Mutating an antibody Fv against a phosphopantetheine-binding protein

The target was a small phosphopantetheine-binding protein from Streptomycetaceae, possibly one domain of a longer chain. Its site was a mostly helical surface, with exposed aromatic and aliphatic side chains beside a polar loop. All structures here were modeled, so every effect on binding is a prediction and not a measurement.

Target: MTQALWREILGPSADPSRSFLDNGGDSFHAVLLSTRLFETTGAEVDYLDVLTSDDLSTLLALTDDRTTA

Starting Fv: VH: EVQLVESGGGLVQPGGSLRLSCAASGFTFSNYDMHWVRQAPGKGLEWVASIQPLVDRTSYADSVKGRFTISADTSKNTAYLQMNSLRAEDTAVYYCARVDYGWDYSTGPYVRIDYWGQGTLVTVSS VL: DIQMTQSPSSLSASVGDRVTITCRASQSIGNFLAWYQQKPGKAPKLLIYSASTLQSGVPSRFSGSRSGTDFTLTISSLQPEDFATYYCQQYYYGTPMTFGQGTKVEIK

Co-folded model of the target and the binder:
Amino acid sequence: MTQALWREILGPSADPSRSFLDNGGDSFHAVLLSTRLFETTGAEVDYLDVLTSDDLSTLLALTDDRTTA
Amino acid sequence: EVQLVESGGGLVQPGGSLRLSCAASGFTFSNYDMHWVRQAPGKGLEWVASIQPLVDRTSYADSVKGRFTISADTSKNTAYLQMNSLRAEDTAVYYCARVDYGWDYSTGPYVRIDYWGQGTLVTVSS
Amino acid sequence: DIQMTQSPSSLSASVGDRVTITCRASQSIGNFLAWYQQKPGKAPKLLIYSASTLQSGVPSRFSGSRSGTDFTLTISSLQPEDFATYYCQQYYYGTPMTFGQGTKVEIK
């Protein structure tokens, strides 16, 4: 789910091992992904945390923490 | 009270350089993207460059890539536009602008330029 | 880049008239469109964002709508202070921001 959203927002060639910024993400991409994550998983992840994510695994960990609270 | 105050405009010969400043106050500077938008005399608006100061993420219009550099000093709450190799077509009023990114339940995700400076005039002429 | 084609380039209207300005995007941009008002010698002012959401402090006579890639700004009853140039602006992700060329509204 989150991997699919990562590619939806950053593009189908987005590399899950590279940072959000290295995949070409900007502030608007980050707010879009944050919105989609809330809509699909209930996780409340601030868009600045999305923007600064070092890889998809980091973002997945944030969404797991924010949904189990 | 959010305020943006541009400075550094003036008259310069083609090939010259200028540095514009945008002094910001009334908000947490590093949390917002800062943009430069220009308007040639009698013409419309053209986006020039952007920076997100927290992560130093920059972007440029094709017309200025390689000639202009946007930067920010978070300790001074100031964005800068270094303009090199200036051309006559760079003549414009340059506005700095704060871009608000957000989301709410009723409108979804949004982007808006919610505050603009007064502008500073750059004239590139022989 | 996404081109925004704005029409008309200018119009004249009387106080009290309903005024309609349109923008067409060269591709789908969803609701990622804003409208700005600019008076002579002043910076632009935000009126509408997300195609139809009115910015706080903007009079309710301003409204925005979307049909596909066509966007409309409407002034339901033109006031003397509405003499200005109006710009649409797309902010679709993954592309540089672009503005329409502007519509000058003149009061008869």
């Amino acid at each position: 789910m989150t991997q699919a959203l990562w590619r939806e927002i950053l593009g189908p060639s987005a590399d899950p091992s590279r940072s959000f910024l290295d995949n070409g993400g900007d502030s608007f991409h980050a707010v879009l992904l944050s919105t989609r994550l809330f809509e699909t998983t209930g996780a409340e992840v601030d868009y600045l945390d999305v923007l600064t994510s070092d890889d998809l695994s980091t973002l997945l960990a944030l969404t797991d923490d924010r949904t189990t609270a | 009270e959010v305020q943006l105050v541009e400075s550094g405009g003036g008259l310069v010969q083609p090939g010259g350089s200028l540095r514009l400043s945008c002094a910001a106050s009334g908000f947490t500077f590093s949390n917002y993207d800062m943009h430069w938008v220009r308007q040639a005399p009698g013409k419309g608006l053209e986006w020039v460059a952007s920076i997100q100061p927290l992560v130093d993420r920059t972007s440029y219009a094709d017309s200025v890539k390689g000639r202009f550099t946007i930067s920010a000093d978070t300790s001074k709450n100031t964005a800068y536009l270094q303009m090199n190799s200036l051309r006559a077509e760079d003549t414009a009023v340059y506005y700095c602008a704060r871009v608000d990114y957000g989301w709410d339940y009723s409108t979804g995700p949004y982007v808006r330029i919610d505050y603009w400076g007064q502008g500073t005039l750059v004239t590139v002429s022989s | 880049d996404i081109q925004m084609t704005q029409s008309p380039s200018s119009l004249s209207a009387s106080v009290g008239d309903r005024v309609t300005i349109t923008c067409r995007a060269s591709q789908s941009i969803g609701n990622f469109l804003a409208w700005y008002q600019q008076k002579p010698g002043k910076a632009p002012k935000l009126l509408i964002y997300s195609a139809s959401t009115l910015q706080s402090g903007v009079p309710s006579r301003f409204s925005g709508s979307r049909s596909g890639t066509d966007f409309t700004l409407t002034i339901s009853s033109l006031q003397p202070e509405d003499f200005a140039t109006y710009y649409c602006q797309q902010y679709y992700y993954g592309t540089p921001m672009t503005f329409g060329q502007g519509t000058k509204v003149e009061i008869k």

Antibody residues are marked VH or VL and numbered sequentially along each chain; unmarked residues belong to the target. Each mutant was compared with the parent, the best design up to that point.

The first mutant was VH Asp33Ser/Gln52Asn. VH Asp33, in CDR-H1, had hydrogen-bonded to Ser27, and VH Gln52, in CDR-H2, had rested against Leu51. The calculation strongly disfavored the pair and gave no reliable pose. Both replacements were shorter and may have fallen short of their partners.

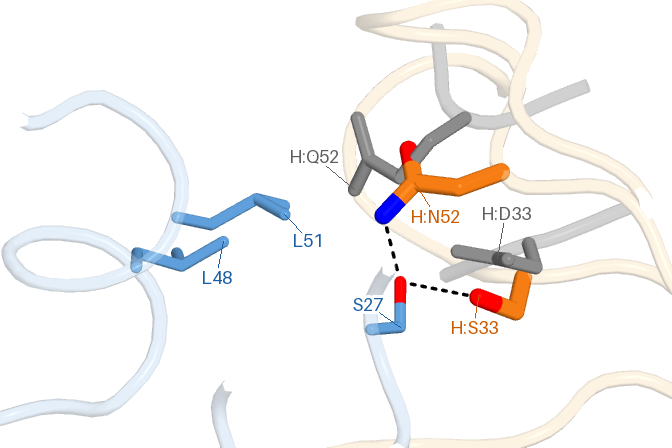
VH Asp33Ser/Gln52Asn near Ser27, Leu48 and Leu51, with old side chains gray, new ones orange and target residues blue. Dashes in these pictures mark polar contacts in a single prediction; the text follows the consensus of the predictions, so the two can differ.

VH Asp33Glu/Arg57Leu changed the same Ser27 partner along with a CDR-H2 arginine that had contacted Leu21 and Asp26 and hydrogen-bonded to the backbone of Gly24 and Gly25. This mutant was predicted to bind better and became the parent. VH Glu33 kept the Ser27 bond, VH Leu57 lay against Asp26, and VH Leu54 gained Thr52. Closer packing may have outweighed the lost backbone bonds, though neither mutation was tested alone.

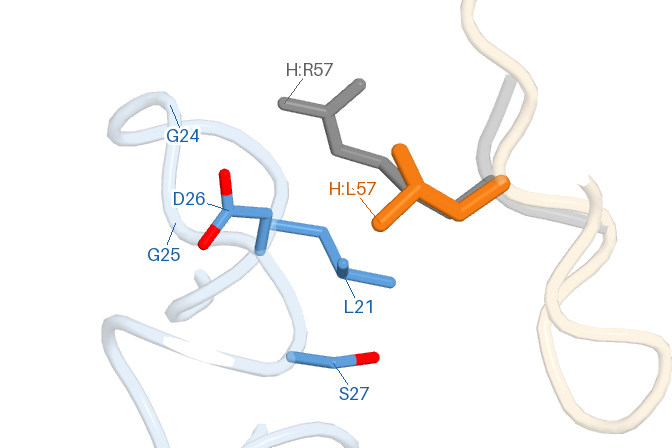
VH Arg57Leu beside Leu21, Gly24, Gly25 and Asp26.

VL Tyr92Phe removed the hydroxyl from a CDR-L3 ring that only grazed Phe28. Predicted binding was essentially unchanged, and the parent stayed. The new ring was just as peripheral, suggesting that the hydroxyl had contributed little.

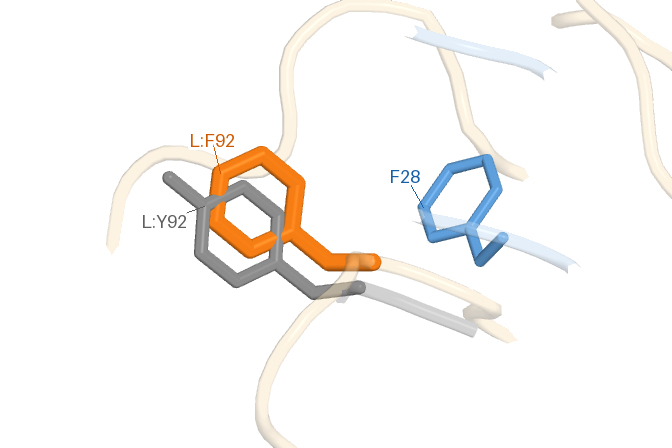
VL Tyr92Phe near Phe28.

VH Tyr101His altered a CDR-H3 residue that lay against Ser27, Phe28, Val31 and Tyr47. It was expected to reduce affinity sharply. Histidine retained only Val31 and Tyr47, while VH Pro109 lost Leu32 and VH Val111 lost Phe28. The smaller, more polar ring probably filled this largely hydrophobic patch poorly, unsettling the rest of the loop.

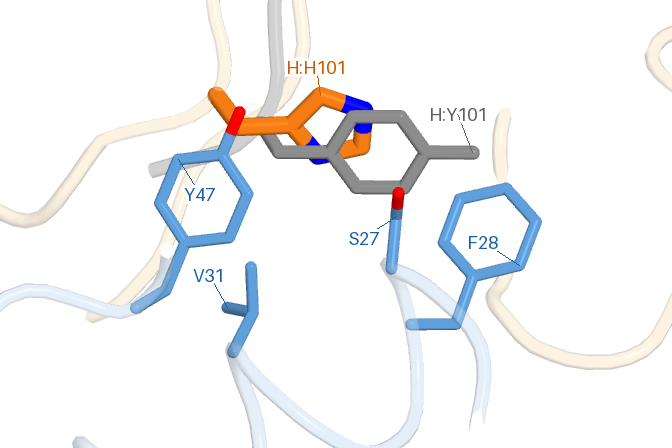
VH Tyr101His among Ser27, Phe28, Val31 and Tyr47.

Next, VH Leu57Tyr was combined with VL Phe32Leu, in CDR-L1. The old residues had touched Asp26 and Phe28, respectively. The predicted effect was strongly negative, and no dependable pose emerged. A rigid ring might have crowded the target's loop, or Phe28 might have missed an aromatic neighbor.

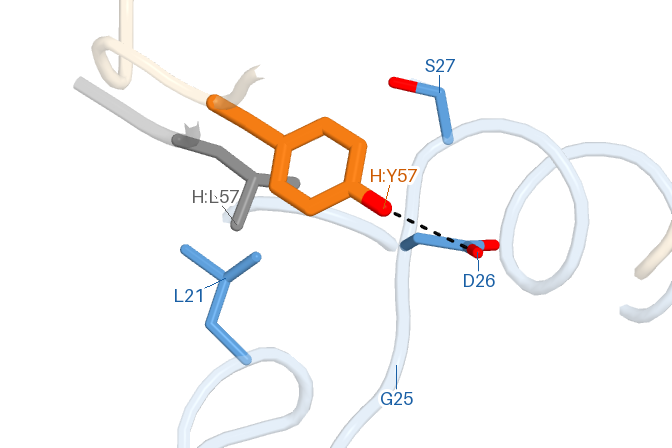
VH Leu57Tyr beside Leu21, Gly25, Asp26 and Ser27.

VH Tyr101Asp/Pro109Ala replaced the tyrosine spanning Ser27 to Tyr47 and a CDR-H3 proline that sat on Leu32 and Thr35. A much weaker binder was expected, and its placement was uncertain. Burying a carboxylate among nonpolar groups is costly, and losing proline could also have loosened the loop.

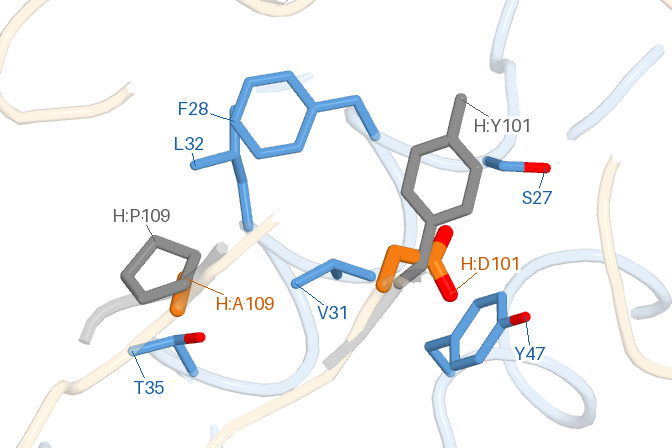
VH Tyr101Asp/Pro109Ala laid onto the parent's pose, with Phe28, Val31, Leu32, Thr35 and Tyr47.

VH Leu54Asn/Tyr101Ser paired another change to that tyrosine with one to the CDR-H2 leucine touching Leu48 and Thr52. The mutant was predicted to bind far worse and could not be placed with confidence. Both mutations exchanged hydrophobic surface for small polar groups, so either could have been responsible.

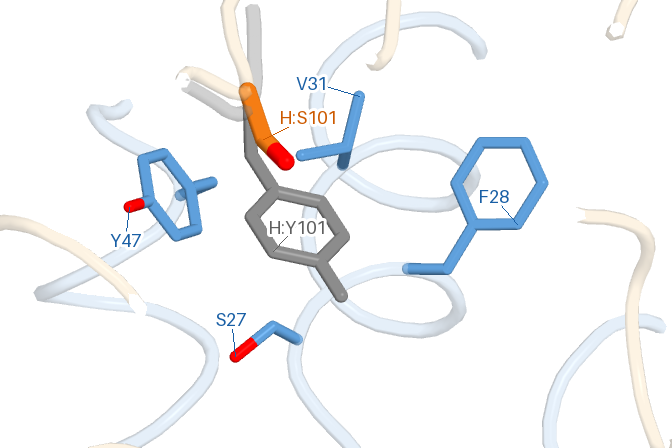
VH Tyr101Ser laid onto the parent's pose, with Ser27, Phe28, Val31 and Tyr47.

VH Val111Phe enlarged a CDR-H3 side chain that nestled against Phe28. The calculation disfavored it. Although VH Trp103 picked up Thr35, the new ring hardly reached Phe28. It probably did not fit the space that valine had occupied.

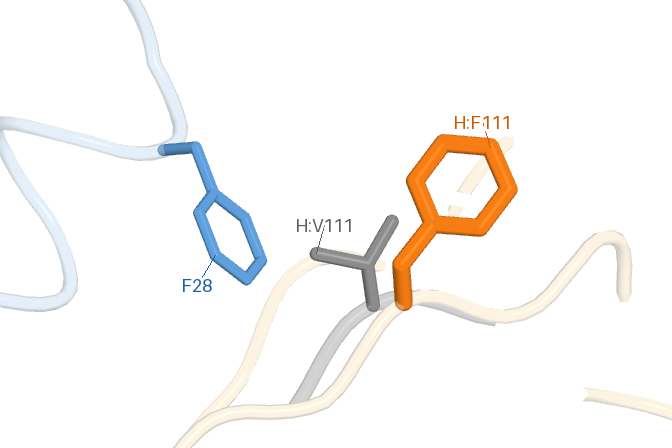
VH Val111Phe near Phe28.

VL Tyr91Arg put a positive charge in place of a CDR-L3 ring that also contacted Phe28. The mutation was expected to enhance affinity and was carried forward. Arginine kept the Phe28 contact and formed a salt bridge with Asp26, while VH Trp103 and VH Pro109 both gained Val31. Its long side chain apparently served both purposes, packing along its length and pairing charges at its tip.

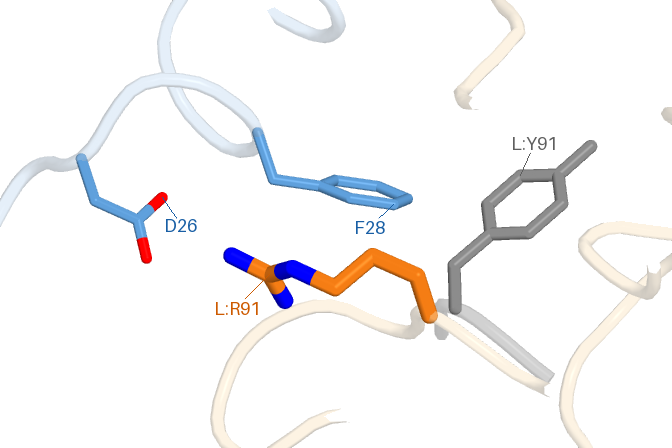
VL Tyr91Arg with Asp26 and Phe28.

VL Gly94Asp added a side chain where CDR-L3 had made no lasting contact. The predicted effect was neutral, so it was not kept. Aspartate hydrogen-bonded to His29, but an exposed bond may do little more than replace bonds to water.

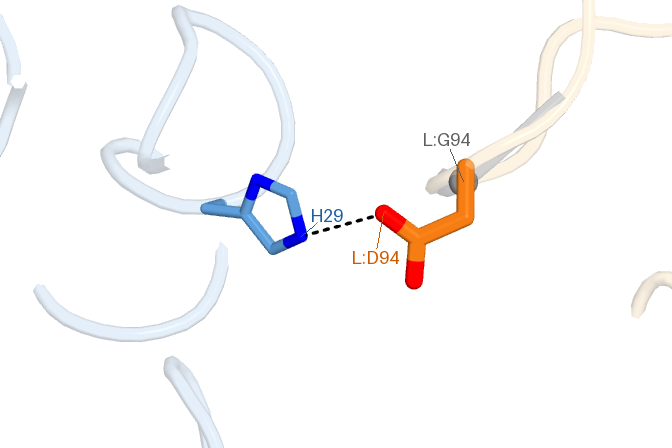
VL Gly94Asp near His29.

VH Leu57Asp/Tyr105Ser was then combined with the reversion VL Arg91Tyr. VH Leu57 had touched Asp26, VH Tyr105 in CDR-H3 had contacted Phe38 and hydrogen-bonded to Glu44, and VL Arg91 had engaged Asp26 and Phe28. Predicted affinity fell steeply. The new VH residues only brushed the target, VL Tyr91 made no stable contact, and VH packing on Leu48, Phe28 and Val31 was lost. Removing the salt bridge while placing a like charge near Asp26 plausibly contributed.

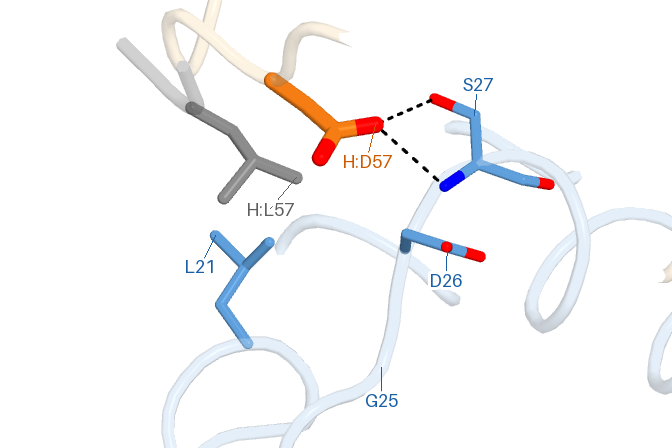
VH Leu57Asp beside Leu21, Gly25, Asp26 and Ser27.

VH Asn31Asp changed a CDR-H1 residue that touched Leu48 and made a backbone hydrogen bond with Tyr47. The calculation showed no clear preference, and the parent was retained. Both contacts survived, as suited a similarly shaped side chain and a bond made through the backbone.

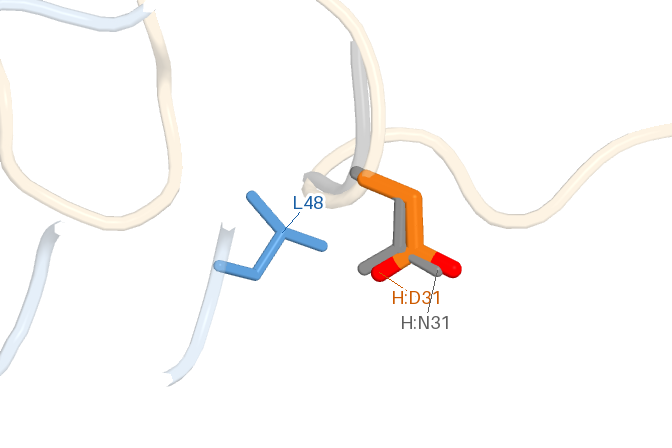
VH Asn31Asp near Leu48.

VH Glu33Phe with VL Phe32Tyr/Arg91Met altered the hydrogen-bond partner of Ser27, a ring against Phe28, and the arginine contacting Asp26 and Phe28. This combination was heavily disfavored by the calculation, with no trustworthy pose. Phenylalanine could not replace the hydrogen bond, nor methionine the salt bridge, but the individual costs remained unknown.

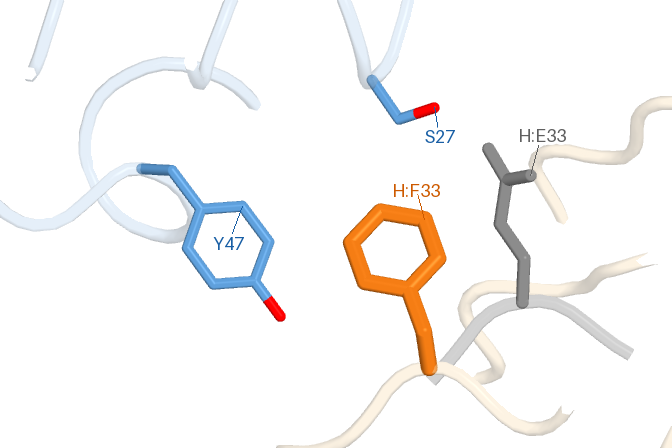
VH Glu33Phe near Ser27 and Tyr47.

VH Trp103Tyr was tried together with VL Tyr92Phe/Gly94Asp. The CDR-H3 tryptophan had covered Val31 and Phe38, whereas VL Tyr92 skimmed Phe28 and VL Gly94 had no steady partner. The result was expected to be a stronger binder and became the parent. VH Tyr103 lay on Thr35 and Phe38, VL Phe92 now settled against Phe28, and VL Asp94 bonded to His29, although VH Pro109 lost Val31. Each VL mutation had been neutral alone, so the gain could have come from the smaller VH ring or from the combination.

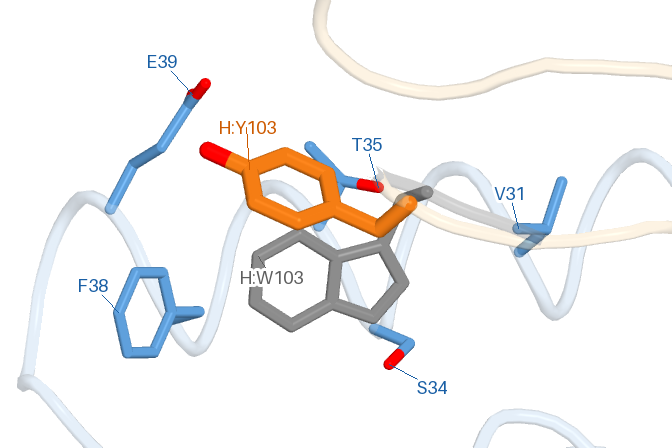
VH Trp103Tyr beside Val31, Thr35 and Phe38.

VH Asn31Gly/Tyr101Leu changed the residue contacting Tyr47 and Leu48 and the tyrosine lying across Ser27, Phe28, Val31 and Tyr47. It was predicted to bind much worse. Glycine kept the backbone bond but lost Leu48, and leucine no longer reached Tyr47. The VL Arg91 salt bridge and the VL Phe92 contact with Phe28 also disappeared. Hydrophobicity alone may not have replaced tyrosine's reach, though the glycine could share the blame.

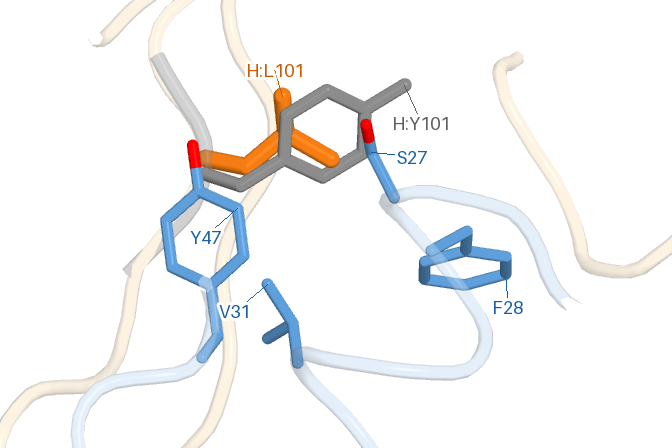
VH Tyr101Leu among Ser27, Phe28, Val31 and Tyr47.

VH Val55Ile enlarged a CDR-H2 residue touching Leu21 and Leu51, and came with the reversions VL Phe92Tyr/Asp94Gly, at positions contacting Phe28 and His29. The combination was expected to reduce affinity greatly. Isoleucine kept both leucines, but VH Gln52 lost Leu51 and VH Leu54 lost Thr52. VL Tyr92 barely met Phe28, and the His29 bond vanished. The extra methyl may have displaced CDR-H2, or the VL pair may have mattered more in this parent.

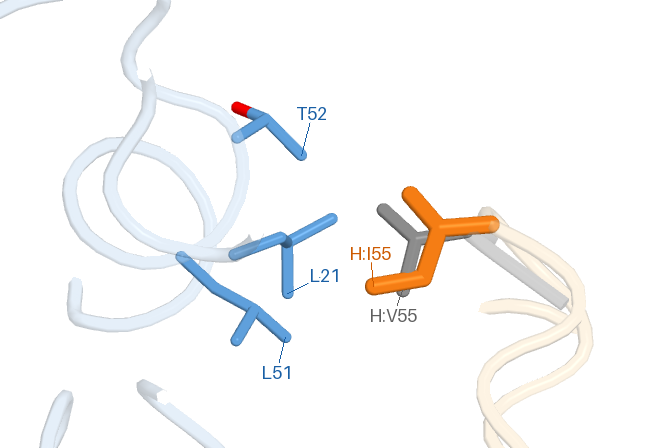
VH Val55Ile with Leu21, Leu51 and Thr52.

VH Asp114Ser removed a charge at the base of CDR-H3, where there was no persistent target contact. Predicted affinity stayed about level, and the mutation was not adopted. Serine made no steady contact either, consistent with a position outside the interface.

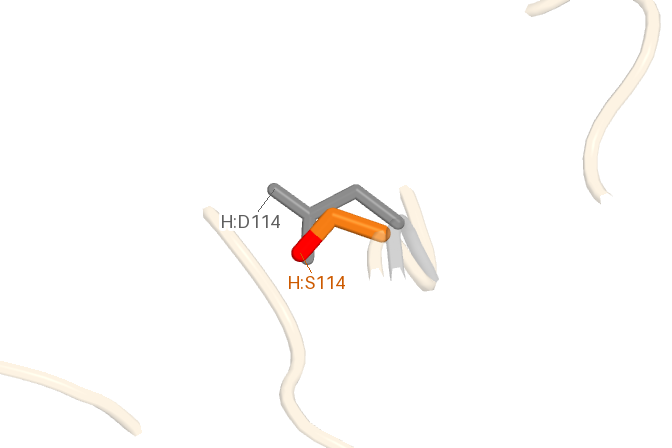
VH Asp114Ser, with no target residue close enough to be drawn.

The best design overall therefore carried VH Asp33Glu/Arg57Leu/Trp103Tyr and VL Tyr91Arg/Tyr92Phe/Gly94Asp. It was predicted to bind far better than the starting Fv, with moderate confidence in the modeled interface.

Final Fv: VH: EVQLVESGGGLVQPGGSLRLSCAASGFTFSNYEMHWVRQAPGKGLEWVASIQPLVDLTSYADSVKGRFTISADTSKNTAYLQMNSLRAEDTAVYYCARVDYGYDYSTGPYVRIDYWGQGTLVTVSS VL: DIQMTQSPSSLSASVGDRVTITCRASQSIGNFLAWYQQKPGKAPKLLIYSASTLQSGVPSRFSGSRSGTDFTLTISSLQPEDFATYYCQQRFYDTPMTFGQGTKVEIK

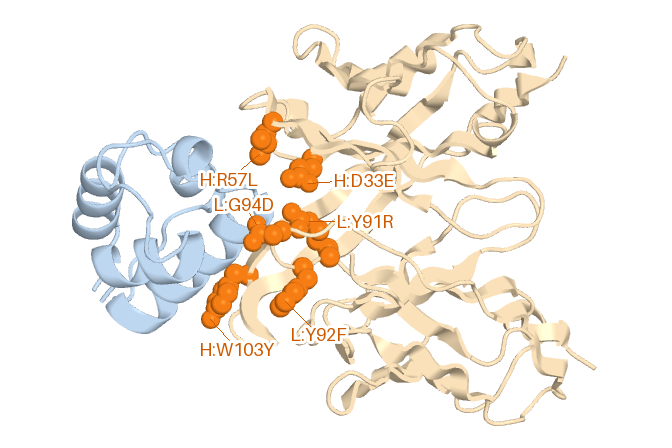
The final complex, with the target pale blue, the Fv pale orange and side chains that differ from the start as orange spheres.

Taken together, the predictions favored close hydrophobic packing around Phe28, supplied by VH Tyr101, a compact VH Val111, and aromatic rings at VL positions 32, 92 and 93. Every mutant that replaced VH Tyr101 fared far worse in the calculation, although only histidine was tested alone. In the favored design, VH Tyr103 and VH Pro109 covered Leu32, Thr35 and Phe38, while VH Gln52, VH Leu54 and VH Val55 covered Leu21, Leu48, Leu51 and Thr52.

At the polar loop, the predictions favored VL Arg91 opposite Asp26, the only single mutation to bring a gain. They also favored a carboxylate at VH position 33 for Ser27, as glutamate paired with VH Leu57. The bond from VL Asp94 to His29 was part of a gain only alongside other changes. The calculations argued against smaller or more polar residues at VH position 101, a bulky ring at VH position 111 and, less directly, negative charge beside Asp26 or the loss of its salt bridge.